# Reading a nanobody interface on ribosomal protein L7ae

An aspartate in a loop, with an arginine next door, stands out in this site on 50S ribosomal protein L7ae from a Bacillota bacterium. Nearby helices present more arginines and a hydrophobic patch. All structures and outcomes here are model predictions, so experiments might show different effects on binding.

Target sequence: MDDRLLQFLGIAWRARAMIVGEYPCLSAIRAGRGSLLILAQDASANTADRLQAAANYRSIPCIVTRSKAQLGRAIGQNQRVALLVTDRNFARKLEELARE

Starting nanobody: QVQLVESGGGSVQPGESLRLSCQASGRPLDWFIMAWYRQAPGKQRELVARITSDGDTEYGDSAWGRFTISRDNTRNTVYLQMTSLNVEDTAVYYCNGLALSDDDPLEFYEYWGRGTQVTVSS

Co-folded model of the target and the binder:
Amino acid sequence: MDDRLLQFLGIAWRARAMIVGEYPCLSAIRAGRGSLLILAQDASANTADRLQAAANYRSIPCIVTRSKAQLGRAIGQNQRVALLVTDRNFARKLEELARE
Amino acid sequence: QVQLVESGGGSVQPGESLRLSCQASGRPLDWFIMAWYRQAPGKQRELVARITSDGDTEYGDSAWGRFTISRDNTRNTVYLQMTSLNVEDTAVYYCNGLALSDDDPLEFYEYWGRGTQVTVSS
Repeated sequence: MDDRLLQFLGIAWRARAMIVGEYPCLSAIRAGRGSLLILAQDASANTADRLQAAANYRSIPCIVTRSKAQLGRAIGQNQRVALLVTDRNFARKLEELARE
Repeated sequence: QVQLVESGGGSVQPGESLRLSCQASGRPLDWFIMAWYRQAPGKQRELVARITSDGDTEYGDSAWGRFTISRDNTRNTVYLQMTSLNVEDTAVYYCNGLALSDDDPLEFYEYWGRGTQVTVSS
């Protein structure tokens, strides 16, 4: 149960460095907000394509990792397909943890 | 050690403006998510504005459209520009900073200033 990436997502949530949910994330990305997009591995193709295209247009990196259930649980919520990290320092740490 | 020191508080009349400053020491400002909170007598402390290390901003409902948070990393200072002040803005305003722990990746540290009083009265 030592998933450091999921544990750190919880830290980012508690630090209020995160926007949660497909449409809030898409809206924020389109407005030019966000430092890192986290997308669930079991997102539908349509959802994944839409969010990844928006993030790419804004040069926001995207990590596809974990399931919707895991991402939701990491922040004490139900299933979550997308999380947008809004602080560069938290985003950098998450990128490091994802490479492990 | 990190310290946050607020300044710029005072007494003003409704409709006037004030600019609050929060000077950080001990660590470069770009390591912090910075925020202003306020607490009026008999009320809970509430978020006024937040700014991430790279400039993304968020405002509390009572501040939206009237207040602006900004940061100057070269002076290690965060500002709150308050305009169109009214009596309901009377409160102690606190500077807040959040920084990731260097030693424990599952922790962050939270720092608070001692606050600066803003009083709006006719």

Residues are numbered sequentially along each chain, without an antibody scheme. Every substitution is in the binder, and each mutant is made from and compared with the running best, initially the starting nanobody.

## CDR2 and the Asp87 loop

Do Ser53Asp and Pro105Tyr favour binding or disfavour it?

Prediction: They strongly disfavour it. Ser53 in CDR2 hydrogen-bonds to target Asp87 through both backbone and side chain, while Pro105 in CDR3 only grazes target Arg4, Phe8 and Lys93. The mutant cannot be placed reliably. Repulsion between two aspartates is plausible, though the tyrosine may contribute.

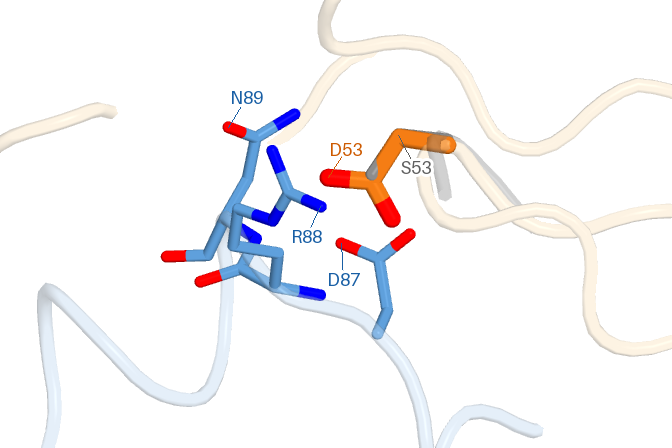
Ser53Asp, overlaid on the earlier pose, near target Asp87, Arg88 and Asn89, with the old side chain gray, the new one orange and target residues blue. Here and below, any dashes link polar atoms that lie close in one sampled model; some don't hold up in repeat predictions, and the text doesn't count them.

Do Ser53Thr, Leu106Arg and Phe108Trp improve recognition of the target?

Prediction: No, recognition worsens greatly. In CDR3, Leu106 rests against target Gln7 and Phe8, and Phe108 against Ile11, Arg14 and Ala15. No dependable pose remains. Threonine keeps the hydroxyl at 53, so suspicion falls on the charge and bulk brought to a largely hydrophobic surface.

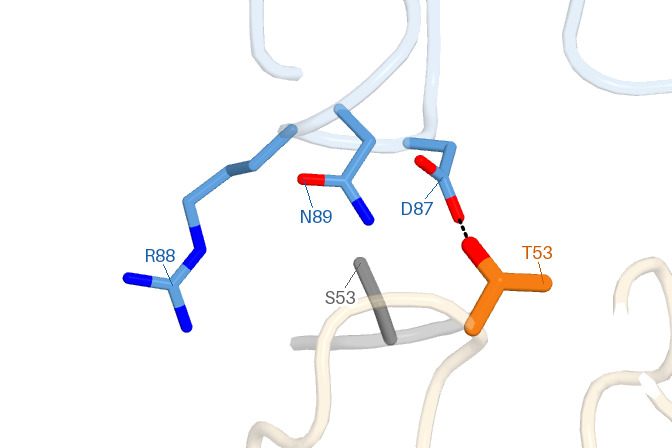
Ser53Thr beside target Asp87, Arg88 and Asn89.

How does Thr52Gln affect affinity for the target?

Prediction: Affinity decreases sharply. Thr52 in CDR2 hydrogen-bonds to the backbone of target Thr86 and lies against Asp87. With glutamine the pose becomes uncertain, suggesting that this spot needs a short side chain with a precisely placed hydroxyl.

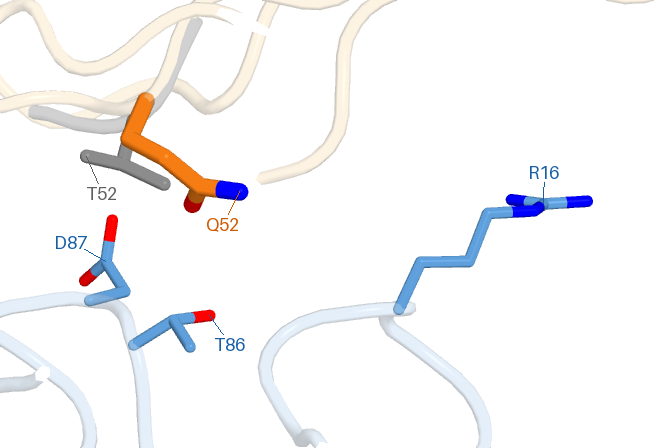
Thr52Gln with target Arg16, Thr86 and Asp87.

Do Ser53Thr and Asp54Asn help binding or hinder it?

Prediction: They help. Thr53 keeps both hydrogen bonds to target Asp87 and adds close contact with it. Asn54 gives up a salt bridge to target Arg88 and a hydrogen bond to Ser35, but bonds to the Arg88 backbone. Binder Asp30 loses its bond to target Asn89. Removing negative charge near Asp87 may help, though neither substitution is tested alone. This mutant becomes the running best.

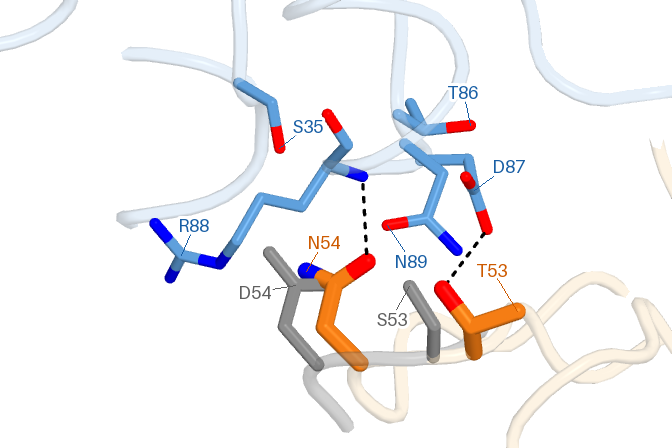
Ser53Thr and Asp54Asn with target Ser35 and the Thr86 to Asn89 stretch.

## Around Arg33 and the helical face

Does Asp56Asn confer improved recognition?

Prediction: No, recognition is much worse. Asp56 in CDR2 forms a salt bridge with target Arg33 and touches Thr86. Asparagine has nearly the same shape yet yields no trustworthy pose, which points to the charge as what matters.

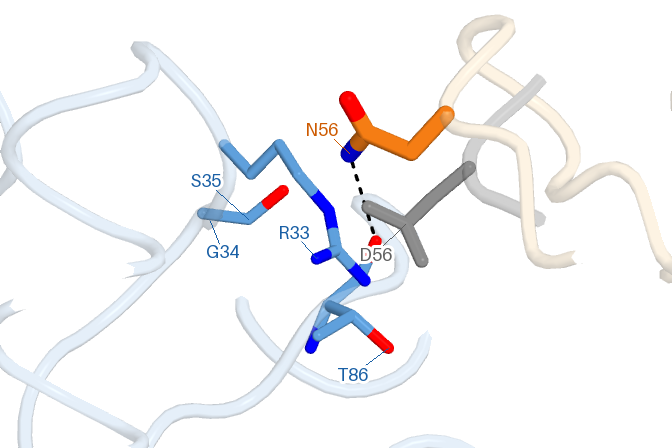
Asp56Asn near target Arg33, Gly34, Ser35 and Thr86.

What does Pro105Val do to affinity?

Prediction: There is no discernible effect. Pro105 touches target Leu97, whereas valine makes no lasting contact. Elsewhere, binder Leu47 and Arg50 lose contacts with target Arg16, and Asp56 gains a bond to the Gly34 backbone. The proline's contact seems dispensable, but the running best is unchanged.

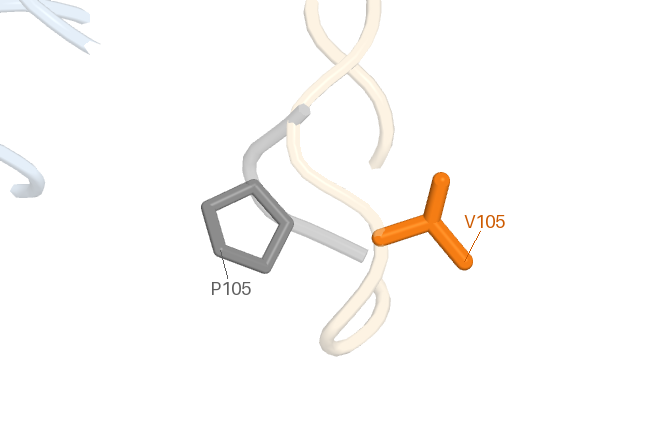
Pro105Val, with the old binder overlaid on the new pose and no target residue near enough to draw.

Do Thr53Tyr and Asp56Pro favour binding or disfavour it?

Prediction: They disfavour it heavily. Thr53 bonds to target Asp87 and Asp56 pairs with Arg33, and without them the binder finds no clear placement. Tyrosine may crowd the target loop, while proline removes the charge and restricts the backbone. Either could suffice.

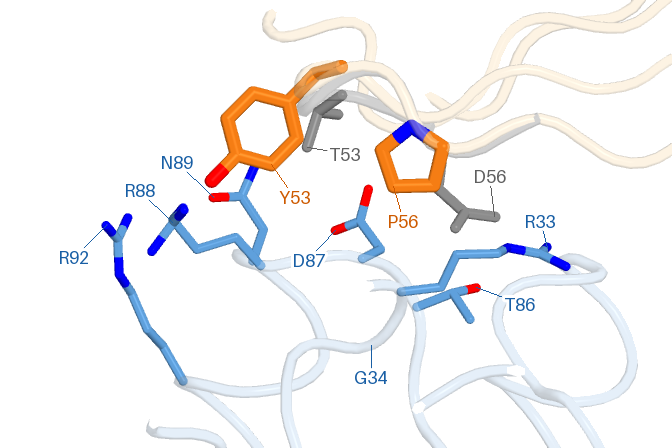
Thr53Tyr and Asp56Pro, overlaid on the earlier pose, near target Arg33, Thr86, Asp87 and Arg88.

Does Phe108Tyr improve recognition?

Prediction: Yes, recognition improves. Phe108 touches target Ile11 and Arg14, while tyrosine keeps only Ile11. Binder Leu100 and Ser101 also lose contact with target Lys93. A hydroxyl could suit a partly exposed ring, but the contacts do not explain the gain. Tyr108 joins the running best.

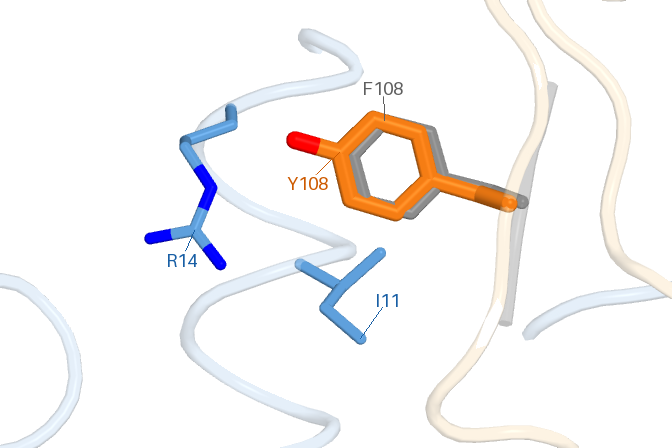
Phe108Tyr beside target Ile11 and Arg14.

## The Thr86 backbone and the Ile11 patch

How do Thr52Leu and Tyr108Phe affect affinity?

Prediction: Affinity falls steeply, and the pose is unreliable. Position 108, against target Ile11, merely returns to a residue that supported a pose earlier. The likelier cause is Leu52, whose side chain cannot replace threonine's hydrogen bond to the target Thr86 backbone.

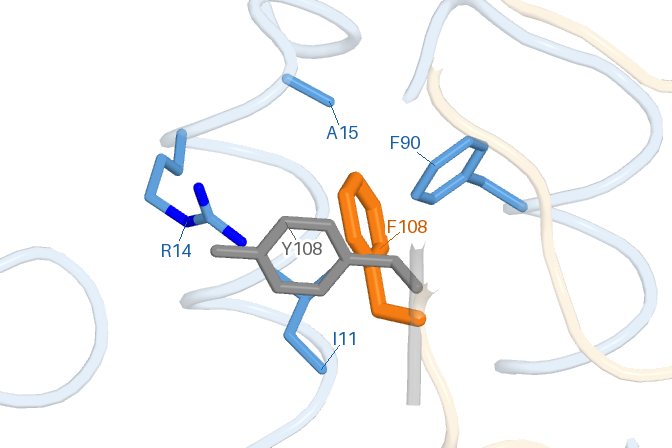
Tyr108Phe with target Ile11, Arg14, Ala15 and Phe90.

Do Thr52Val and Asp56Ser help binding or hinder it?

Prediction: They hinder it severely, leaving no credible pose. Valine mimics threonine's shape but lacks the hydroxyl for target Thr86, and serine cannot form the salt bridge with Arg33. The two losses cannot be separated here.

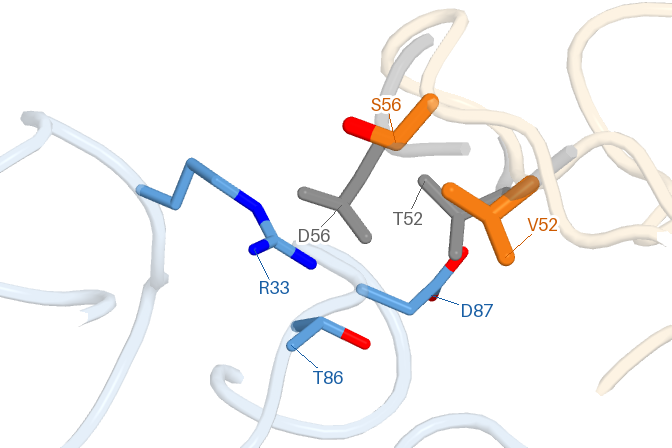
Thr52Val and Asp56Ser near target Arg33, Thr86 and Asp87.

Do Asp56Ser, Leu100Ile and Tyr108Leu confer better recognition?

Prediction: No, recognition worsens markedly. In CDR3, Ile100 keeps target Phe8 and Phe90 and adds Asn89, while Leu108 keeps Ile11 and adds Ala15 and Phe90. Ser56, however, loses steady contact with the target, and binder Tyr37, Leu47 and Arg50 lose contacts with target Arg16. The extra packing apparently cannot offset these polar losses.

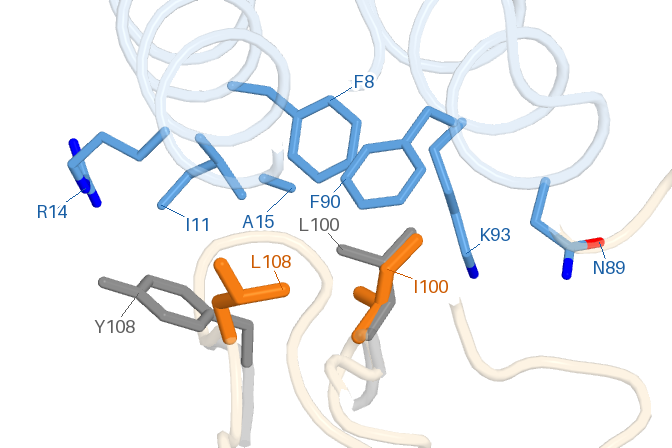
Leu100Ile and Tyr108Leu near target Phe8, Ile11, Ala15 and Phe90.

## The target arginines and the binder's loops

What is the effect of Glu58Trp on affinity?

Prediction: Affinity decreases. Glu58 in CDR2 forms another salt bridge with target Arg33, whereas tryptophan finds no stable partner. Framework Tyr37 also loses its hydrogen bond to target Arg16, although binder Asp102 gains one to Lys93. An acid seems better suited to this basic patch.

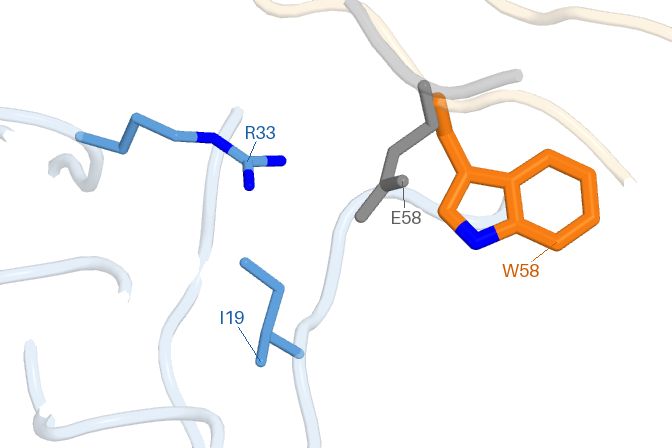
Glu58Trp with target Ile19 and Arg33.

Do Pro28Ser, Thr53Ser and Tyr109Phe favour binding or disfavour it?

Prediction: They favour it. Ser53 keeps the hydrogen bonds to target Asp87 and adds one to Asn89, and binder Asp30 regains its backbone bond to Asn89. Positions 28 in CDR1 and 109 in CDR3 make no steady target contact before or after, but could influence loop shape, so credit stays shared. All three enter the running best.

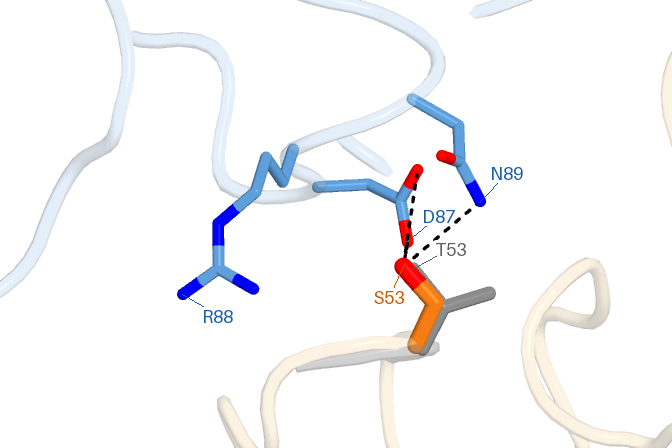
Thr53Ser beside target Asp87, Arg88 and Asn89.

Does Asp56Met improve recognition?

Prediction: No, recognition deteriorates greatly. Methionine lies against target Arg33 and Thr86, but the salt bridge is gone. As with asparagine, occupying the space seems no substitute for negative charge.

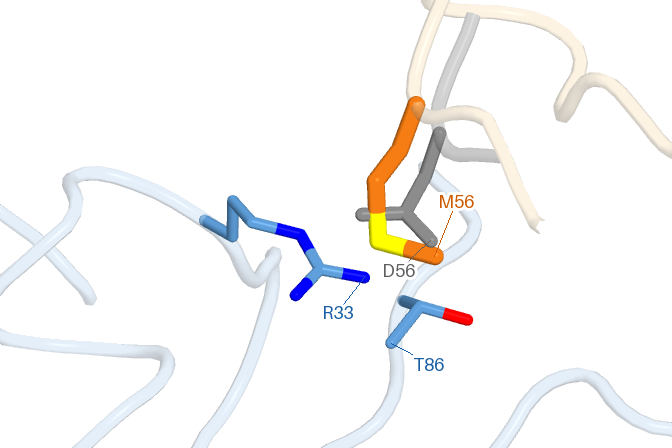
Asp56Met with target Arg33 and Thr86.

How do Leu98Ile, Leu100Thr and Tyr108Gln affect affinity?

Prediction: Affinity decreases. In CDR3, Ile98 keeps target Ala15 but loses Phe90. Thr100 retains Phe8 and Phe90 and adds hydrogen bonds to Lys93, while Gln108 still touches Ile11. Binder Asp30 loses its bond to target Asn89. The new polar contacts may not repay a less hydrophobic covering of this patch.

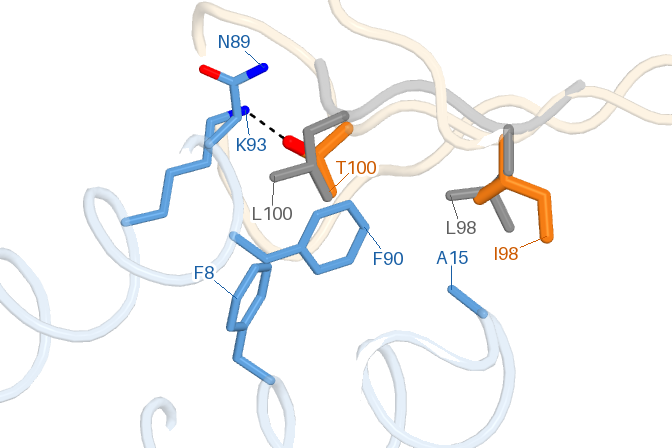
Leu98Ile and Leu100Thr near target Phe8, Ala15, Phe90 and Lys93.

Do Asn54Glu, Pro105Leu and Leu106Tyr help binding or hinder it?

Prediction: They hinder it greatly, and no convincing pose emerges. Asn54 bonds to the target Arg88 backbone, Pro105 touches Arg4, Lys93 and Leu97, and Leu106 meets Gln7, Phe8 and Ile11. Glutamate's side chain cannot donate that bond, and the larger CDR3 residues may crowd the helices. No single cause is isolated.

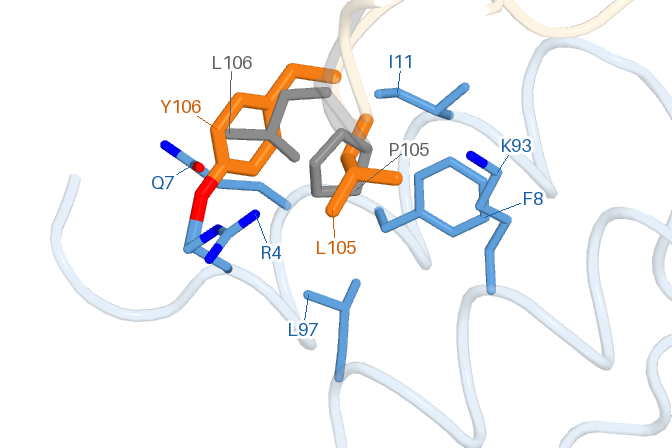
Pro105Leu and Leu106Tyr near target Arg4, Gln7, Phe8, Ile11, Lys93 and Leu97.

## What this target wants from a binder

The best design overall carries Pro28Ser, Asp54Asn, Phe108Tyr and Tyr109Phe, with position 53 back at serine. It is predicted to bind far better than the starting nanobody, with a confidently modelled interface.

Final sequence: QVQLVESGGGSVQPGESLRLSCQASGRSLDWFIMAWYRQAPGKQRELVARITSNGDTEYGDSAWGRFTISRDNTRNTVYLQMTSLNVEDTAVYYCNGLALSDDDPLEYFEYWGRGTQVTVSS

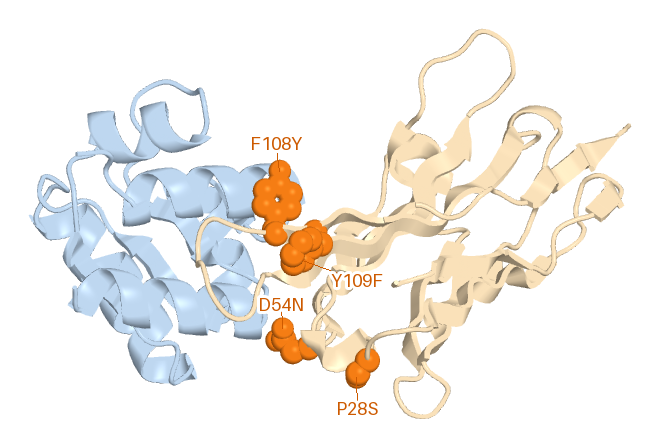
The final complex, with the target pale blue, the binder pale orange and side chains that differ from the start as orange spheres.

The predictions favour small polar CDR2 residues along the target's Thr86 to Asn89 stretch: threonine at 52, serine or threonine at 53, and asparagine at 54, though that one never changes alone. They favour aspartate at 56 for target Arg33 and glutamate at 58, which pairs with target Arg16 in the final model. Binder Tyr37, Leu47 and Arg50 also meet Arg16.

In CDR3, they favour keeping Leu98, Leu100, Leu106 and Tyr108 over the hydrophobic patch of target Phe8, Ile11, Ala15 and Phe90. Position 105 tolerates valine.

The predictions argue most clearly against replacing Thr52 or removing the charge at 56 or 58. Less certainly, because the substitutions come in groups, they discourage acidic or bulky residues at 53 and charged or larger ones at 106.